# Exploring an antibody interface with a thioredoxin family protein

The target is a thioredoxin family protein from Actinomycetes, possibly a single domain of it: MTATVQFDVFTSAFCGACTRTRAVLARAAEYIPGSTVVEHPIETEPDLAESLGIASTPTVIVRDSTGAEALRLTGVPNVHHVLAAGVRVLEQAPPHVPSP

The starting binder is an antibody Fv, a pair of heavy and light variable domains: VH: DVQLQESGPSLVKPSQTLSLTCSVTGDSRRLSAWSWIRKFPGNRLEYMGYVHYKIYTAYNPSLKSRISITRDTSKNQYYLDLNSVTTEDTATYYCANFRGQYWGQGTLVTVSA VL: DIVLTQSPATLSVTPGNSVSLSCRASQSVGGEFHWYQQKSHESPRLLIKYASTRVSGIPSRFSGSGSGTDFTLSINSVETEDFGMYFCQQSFDANKTFGGGTKLEIK

Structure prediction before any mutation:
């Protein structure tokens, strides 16, 4: 079922840390059913990055099923950091939703 | 609500494997990771490790060669195996969910000849 | 490992007075920091998560503050049920180490 976590990763060109972060997110997402990873290059989405206060790349914004920001990861996360973020968001989902 | 319960032997001989079960009841559908923690005589807590829903594990480096944490989703149970125990492994063992909201009551395991 | 150093080791207080317990991390853990209470013959009980968020059901006399390496648990107007052990824990590292504990006892 269907609580969701979205990882919005803000990246820049020629960024080895961003490459490592993509790899970590891809690996961690395999453990988090219903998760998505969406990349936002700051060069092509500068207004979004500015409006969210993105001060460095990589930055990962972790969003709950309503789209609200639950937390941020700055710098290169490891798998534990990403899994812990997912566990936190999924456990905080609304306690009861009737199933169709 | 969620309840956790540790079960297993209370006495283990040195060099044997300590095996414990954590049984989870109640509505645990949102919980995706589970931990083992132990408390030594003298009130020191030691984090032992966790297992995540899709069988990702992470262990305390001091236990890494001796520890295994596993899961059986069909029984809603999580297991601790600690190999080659010594008297220094005598402790109260707890299972808990990853974020520490729910804890078992703890089980004292004594390692003695 | 990230080492958490709690001080003082023992804190004696008369009920009604306020206290602060300290925990210092050997490196930054950001806000990945939590406080537990453990009374005799009980399991640990999560009081404060993520440095400052009180867990539902925990009395408002408990509060947490700090970030990075220096964290404080405050208990305003200690009640007799508050005596026991208090442990800090970090969750920044996968090996989610605990501090050595502070014993809160009646003066």
């Amino acid at each position: 079922m269907t609580a969701t976590v979205q990882f919005d990763v803000f990246t820049s060109a020629f960024c080895g840390a961003c490459t490592r972060t993509r790899a970590v997110l891809a690996r961690a997402a395999e453990y988090i059913p219903g998760s998505t990873v969406v990349e936002h290059p700051i060069e092509t989405e500068p207004d979004l990055a500015e409006s969210l206060g993105i001060a460095s790349t990589p930055t990962v914004i972790v969003r709950d099923s309503t789209g609200a920001e639950a937390l941020r990861l700055t710098g290169v996360p490891n798998v534990h950091h990403v899994l812990a973020a997912g566990v936190r968001v999924l456990e905080q989902a609304p306690p009861h939703v009737p199933s169709p | 609500d969620v309840q956790l319960q540790e079960s297993g032997p209370s006495l283990v001989k040195p060099s044997q494997t300590l095996s414990l079960t954590c049984s989870v009841t109640g509505d645990s559908r949102r919980l995706s990771a589970w931990s083992w923690i132990r408390k030594f005589p003298g009130n020191r807590l030691e984090y032992m490790g966790y297992v995540h829903y899709k069988i990702y594990t992470a262990y305390n480096p001091s236990l890494k060669s001796r520890i295994s944490i596993t899961r059986d989703t069909s029984k809603n149970q999580y297991y601790l195996d600690l190999n080659s125990v010594t008297t220094e492994d005598t402790a109260t063992y707890y299972c808990a969910n990853f974020r520490g909201q729910y804890w078992g009551q703890g089980t004292l395991v004594t390692v003695s000849a | 490992d990230i080492v958490l150093t709690q001080s003082p080791a023992t804190l004696s207080v008369t009920p009604g007075n306020s206290v602060s317990l300290s925990c210092r991390a050997s490196q930054s853990v950001g806000g990945e920091f939590h406080w537990y209470q453990q009374k005799s013959h009980e399991s640990p009980r999560l009081l404060i998560k993520y440095a400052s968020t009180r867990v539902s059901g925990i009395p408002s006399r408990f509060s947490g503050s700090g970030s990075g390496t220096d964290f404080t648990l405050s208990i305003n107007s200690v009640e007799t049920e508050d005596f026991g052990m208090y442990f800090c824990q970090q969750s920044f590292d996968a090996n989610k180490t605990f501090g050595g504990g502070t014993k809160l006892e009646i003066k």

Binder residues carry the prefix H: for heavy or L: for light, while target residues have no prefix, so H80 is a target histidine. Numbering runs sequentially along each chain.

The site is mostly helical. Y31, V79, L83, A84, V87 and L90 offer a largely hydrophobic surface, extended by loop residues I32 and P33. H80, H81, R88 and E91 add polar and charged groups, and a loop continues from Q92 through P94.

Each round mutates the best design so far, called the template. All structures and binding effects described here are computed, and it would take experiments to confirm them.

## 1. What do L:E32Y and L:Y50F do together?

The pair is predicted to diminish binding sharply, so the starting design remains the template. There, L:Y50 in CDR-L2 rests against R88, and L:E32 in CDR-L1 just reaches the same arginine.

The variant cannot be placed reliably on the target. Removing both a carboxylate and a hydroxyl may leave poorer surroundings for a positive charge, though the two effects cannot be separated.

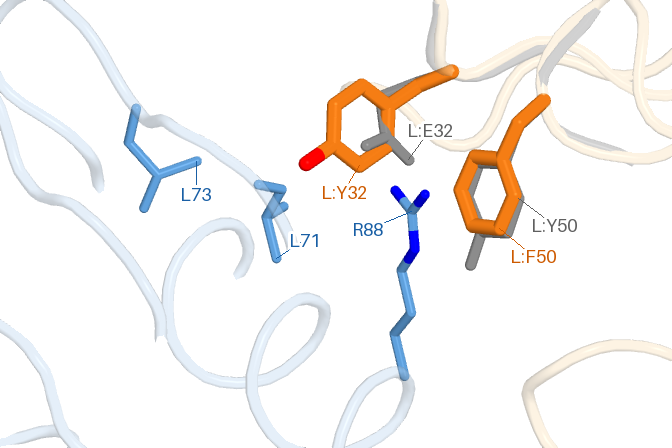
L:E32Y and L:Y50F are overlaid on the template's pose near L71, L73 and R88, with old side chains gray, new ones orange and target residues blue. Each close-up shows one of several predicted models, with close polar atoms joined by dashes; the text counts only contacts that most of the models share.

## 2. How does the design respond to H:R30M with L:F92N?

Predicted binding diminishes, and neither mutation is kept. H:R30 in CDR-H1 lies along E91, A93, P94 and P95 and hydrogen bonds to that loop's backbone. Methionine lacks arginine's side-chain donors and only skims A3, L90, E91 and A93.

In CDR-L3, L:N92 retains the backbone hydrogen bond to H81 but loses the packing that phenylalanine supplies. Either loss could account for the result.

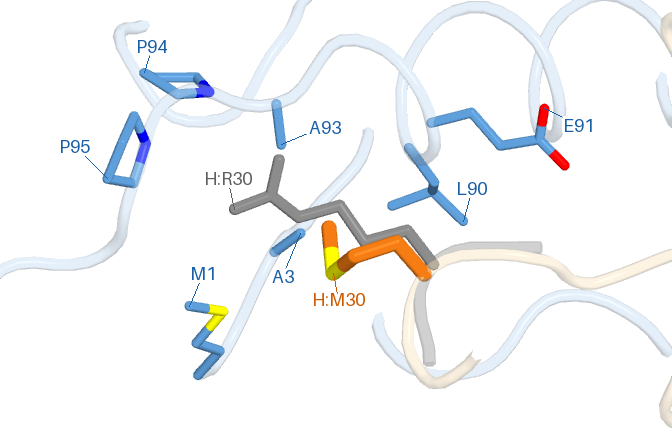
H:R30M is shown with M1, A3, L90, E91, A93, P94 and P95.

## 3. Does the extra methyl group of L:S91T matter?

Yes, it is predicted to diminish binding greatly, and serine stays. L:S91 in CDR-L3 hydrogen bonds to H80 through its backbone, whereas threonine makes no consistent contact with the target. Since both residues have the same backbone atoms, the branched side chain probably acts indirectly, by disturbing the shape of the loop.

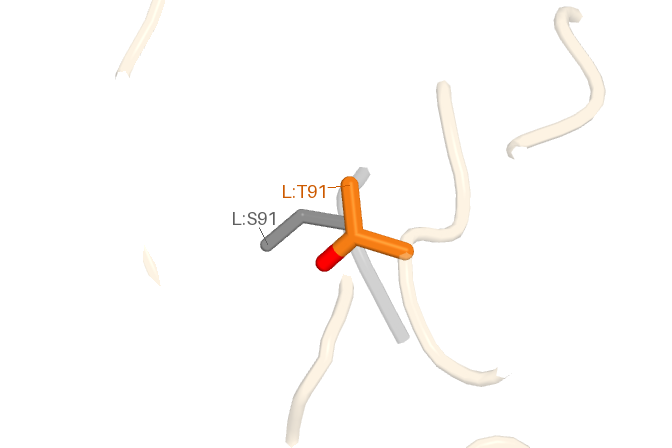
L:S91T is shown with no target residue near enough to draw.

## 4. What happens with H:S32L?

This mutation is predicted to boost binding, and it joins the template. The small serine in CDR-H1 only grazes V87 and E91. Leucine settles against V87 and L90, and its backbone hydrogen bonds to E91.

Covering this hydrophobic stretch of helix is the likely benefit. Elsewhere, H:R30 gives up its hydrogen bond to the A93 backbone, while H:R99 no longer sits close to the like charge of R88.

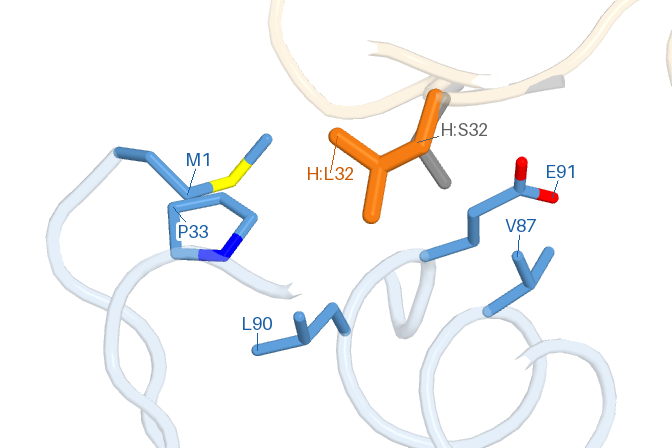
H:S32L appears among M1, P33, V87, L90 and E91.

## 5. What comes of pairing H:Y53R with H:Y56K?

Binding is expected to diminish steeply, so both tyrosines remain. In the template's CDR-H2, H:Y53 leans on Y31 and P33, and H:Y56 covers Y31, V79 and L83.

No dependable binding arrangement emerges for the variant. Flexible, positively charged side chains seem a poor match for this nonpolar patch, but the round does not show how much each mutation contributes.

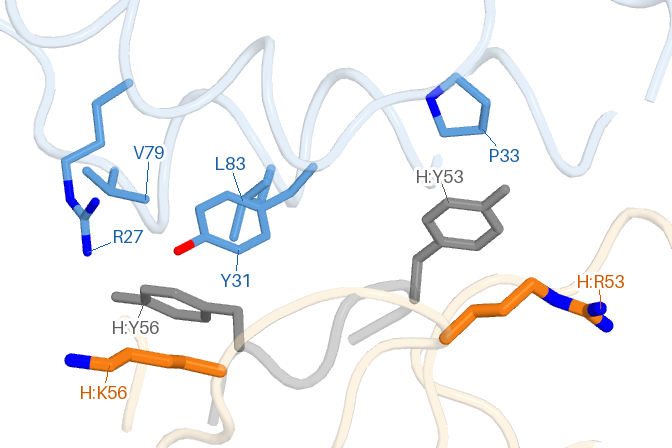
H:Y53R and H:Y56K are overlaid on the template's pose beside R27, Y31, P33, V79 and L83.

## 6. How do the larger side chains of L:Y50W and L:A94L fare?

Together they are predicted to diminish binding severely, and both are dropped. The template sets L:Y50 against R88 and L:A94, in CDR-L3, against H80. Added bulk could crowd either spot, although the variant's placement is too uncertain to confirm this.

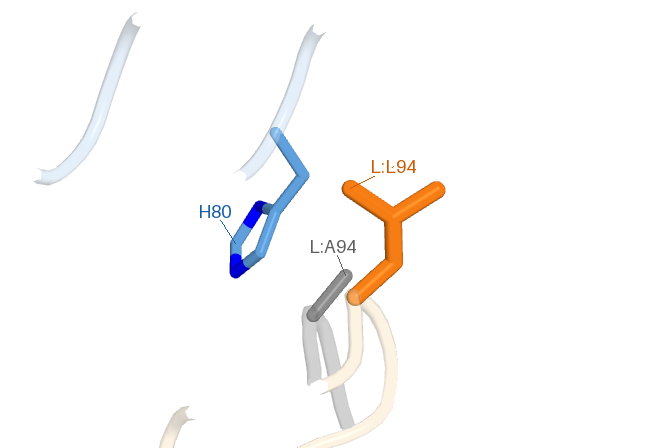
L:A94L is shown next to H80.

## 7. What does H:Y53N change?

It boosts predicted binding and is carried forward. Tyrosine lies against Y31 and P33, while the smaller asparagine only brushes them, so the local contacts do not explain the gain.

Elsewhere, H:R30 regains its hydrogen bond to the A93 backbone, and H:R99 now meets Q92. Removing the ring may let the heavy chain settle more comfortably as a whole.

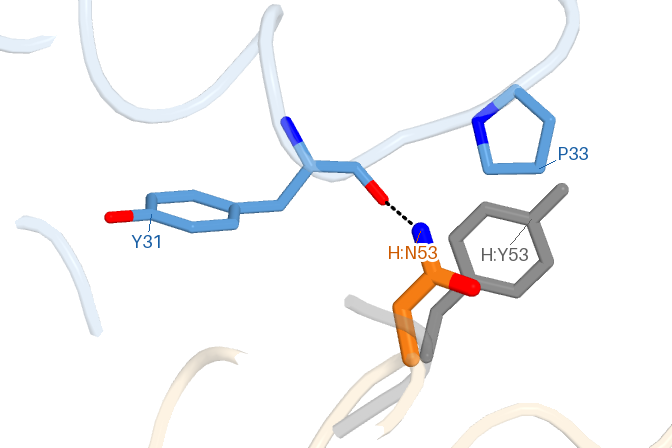
H:Y53N is drawn with Y31 and P33.

## 8. What is the effect of H:F98I?

The swap is predicted to diminish binding by a wide margin, leaving the template as it is. H:F98 in CDR-H3 spans H80, A84 and V87, on successive turns of a helix. With isoleucine, the antibody has no convincing position on the target. Hydrophobicity alone appears insufficient here, and the reach and flat shape of the ring probably matter.

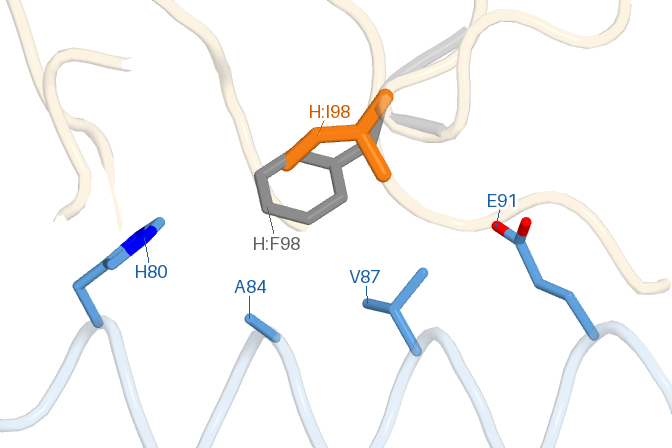
H:F98I is overlaid on the template's pose with H80, A84, V87 and E91.

## 9. Does L:A94T make a difference?

It does: computed binding diminishes, and alanine is retained. Both residues sit against H80, so the contacts offer no clear cause. A preference for a small side chain would fit this result and round 6, though leucine arrives there alongside another mutation.

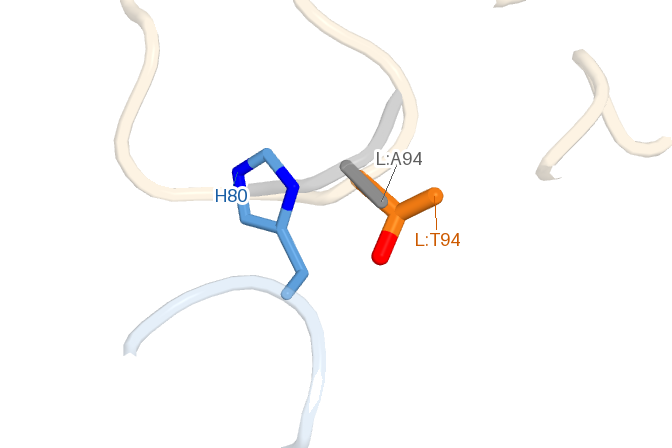
L:A94T appears beside H80.

## 10. What follows from exchanging rings with L:F92H?

Histidine is predicted to diminish binding and is set aside. Like phenylalanine, it contacts H81 through both packing and a backbone hydrogen bond, so no missing interaction explains the drop. The larger, less polar phenyl ring may simply pack better, which would also fit the asparagine variant in round 2.

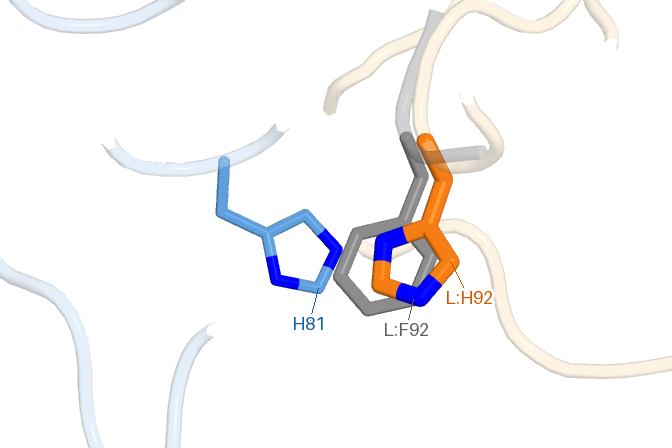
L:F92H is shown with H81.

## 11. How do H:N53D and H:F98S work out together?

Modelled binding diminishes drastically, and the template keeps both its residues. H:N53 makes only glancing contact with Y31 and P33, while H:F98 presses on H80, A84 and V87. The variant's own contacts cannot be assigned with confidence.

Given round 8, losing the phenyl ring could be enough to explain this. The effect of the new negative charge remains unknown.

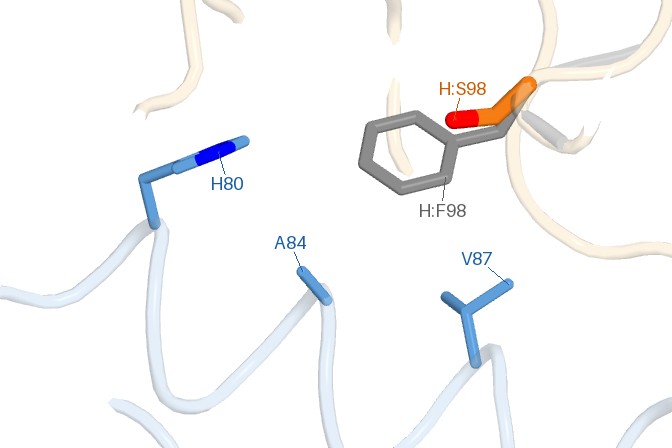
H:F98S is overlaid on the template's pose near H80, A84 and V87.

## 12. What does removing a side chain with H:Y56G do?

It is predicted to diminish binding heavily, so tyrosine stays. Glycine has nothing to replace the ring's packing against Y31, V79 and L83, and it may also loosen CDR-H2. As in round 5, which also removes this tyrosine, no trustworthy complex results. This time the loss traces to H:Y56 alone.

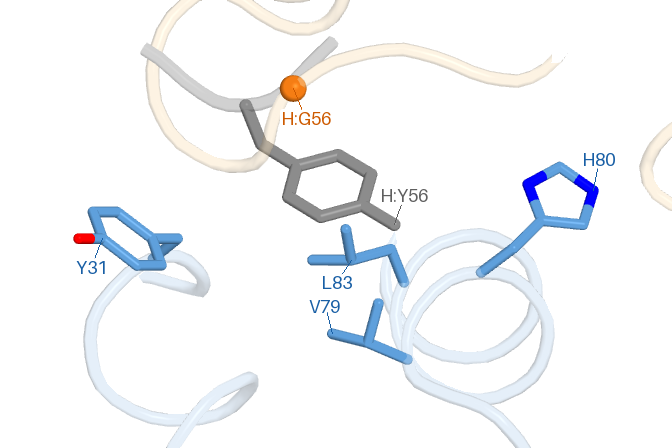
H:Y56G is shown with Y31, V79, H80 and L83.

## 13. What happens when H:H52F is combined with L:G31D?

The combination is predicted to boost binding, and both mutations enter the template. In CDR-H2, H:F52 keeps the histidine's contacts with Y31 and L83 and extends to I32 and V87. In CDR-L1, L:D31 forms a salt bridge with R88, where glycine has no lasting contact.

Other contacts shift too. H:L32 reaches P33, H:R30 moves a hydrogen bond from the backbone of A93 to that of Q92, and H:R99 leaves Q92. Broader hydrophobic packing and charge pairing are both plausible benefits, but neither mutation is tested alone.

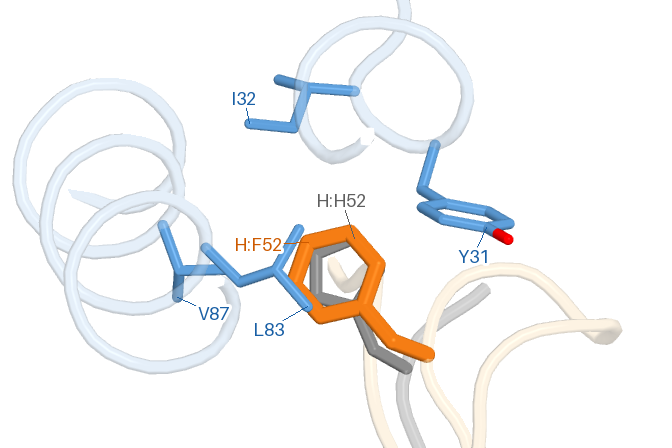
H:H52F is drawn among Y31, I32, L83 and V87.

## 14. Does lengthening an acid with L:D93E matter?

Predicted binding is essentially unchanged, and the template keeps aspartate. The backbone of L:D93 in CDR-L3 hydrogen bonds to H80, whereas glutamate makes only faint contact there. A salt bridge that the template has between L:E32 and R88 also disappears. The contacts do not reveal why these losses cost so little.

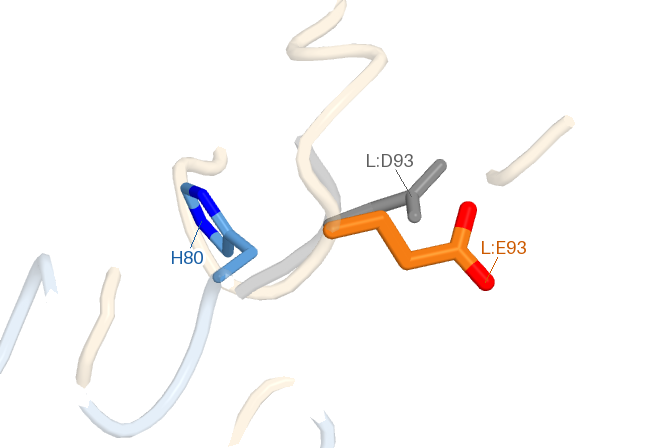
L:D93E is shown near H80.

## 15. What about L:D93Y at the same position?

Tyrosine is expected to diminish binding and is not adopted. It also trades the backbone hydrogen bond for a light touch on H80. Because glutamate loses that bond without a clear penalty, the cause more likely lies in the missing negative charge or the bulk of the ring.

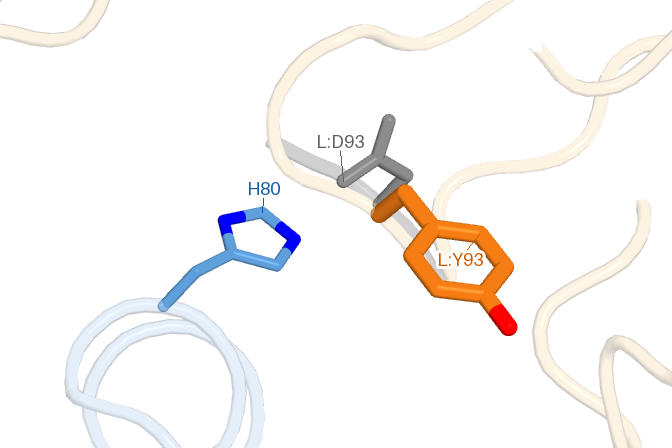
L:D93Y is drawn alongside H80.

## 16. How does H:F52L compare with the template?

Computed binding holds about level, so phenylalanine remains. Leucine keeps Y31 and L83 but loses I32 and V87, and H:R30 switches its hydrogen bond from the backbone of Q92 back to that of A93.

The extra reach of phenylalanine therefore seems dispensable, which is a reason for caution in crediting those contacts for round 13.

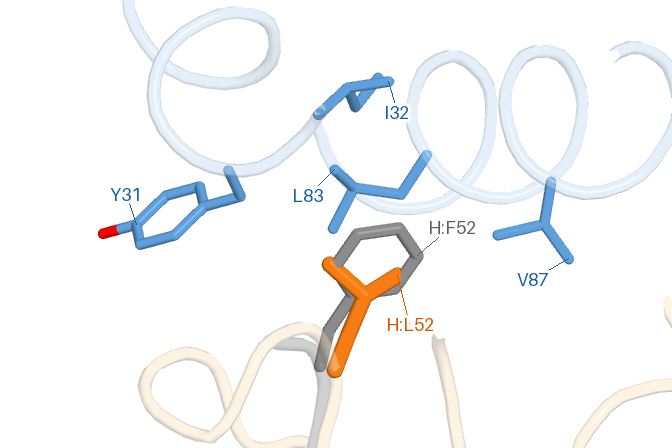
H:F52L appears with Y31, I32, L83 and V87.

## The resulting design

The best design is the template from round 13, carrying H:S32L, H:H52F, H:Y53N and L:G31D: VH: DVQLQESGPSLVKPSQTLSLTCSVTGDSRRLLAWSWIRKFPGNRLEYMGYVFNKIYTAYNPSLKSRISITRDTSKNQYYLDLNSVTTEDTATYYCANFRGQYWGQGTLVTVSA VL: DIVLTQSPATLSVTPGNSVSLSCRASQSVGDEFHWYQQKSHESPRLLIKYASTRVSGIPSRFSGSGSGTDFTLSINSVETEDFGMYFCQQSFDANKTFGGGTKLEIK

Together, these mutations are predicted to boost binding greatly over the start, and the interface is modelled with confidence. In this complex, H:N53 also hydrogen bonds to the backbone of Y31.

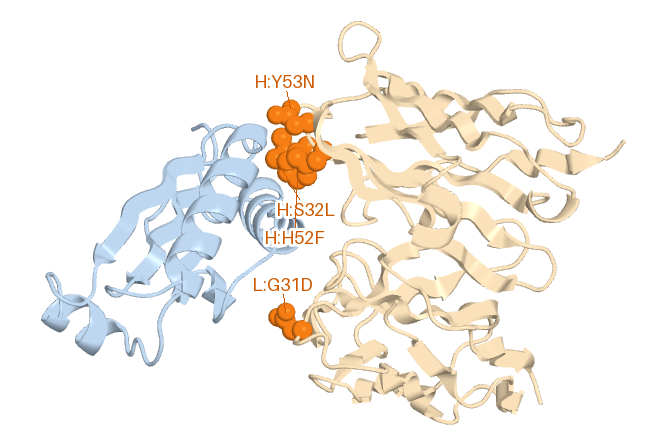
The whole final complex shows the target in pale blue and the binder in pale orange, with side chains that differ from the start as orange spheres.

## What this target wants from a binder

The predictions favor hydrophobic coverage of the helical surface by the heavy chain. The clearest anchors are aromatic: H:F98 across H80, A84 and V87, and H:Y56 on Y31, V79 and L83. Leucine suits H:32, beside V87 and L90, and either phenylalanine or leucine serves at H:52. At H:53, a small polar asparagine is preferred to tyrosine.

Around that core, the favored design places the acids L:D31 and L:E32, along with L:Y50, at R88, and keeps H:R30 for hydrogen bonds to the target backbone near Q92. At H80 and H81, the predictions favor serine at L:91, phenylalanine at L:92, an acid at L:93 and alanine at L:94.

They argue against giving up either aromatic anchor, introducing threonine at L:91 or L:94, or making L:92 more polar. Positive charges in CDR-H2 and replacements for H:R30, L:E32 or L:Y50 also look risky, though that evidence comes only from paired mutations.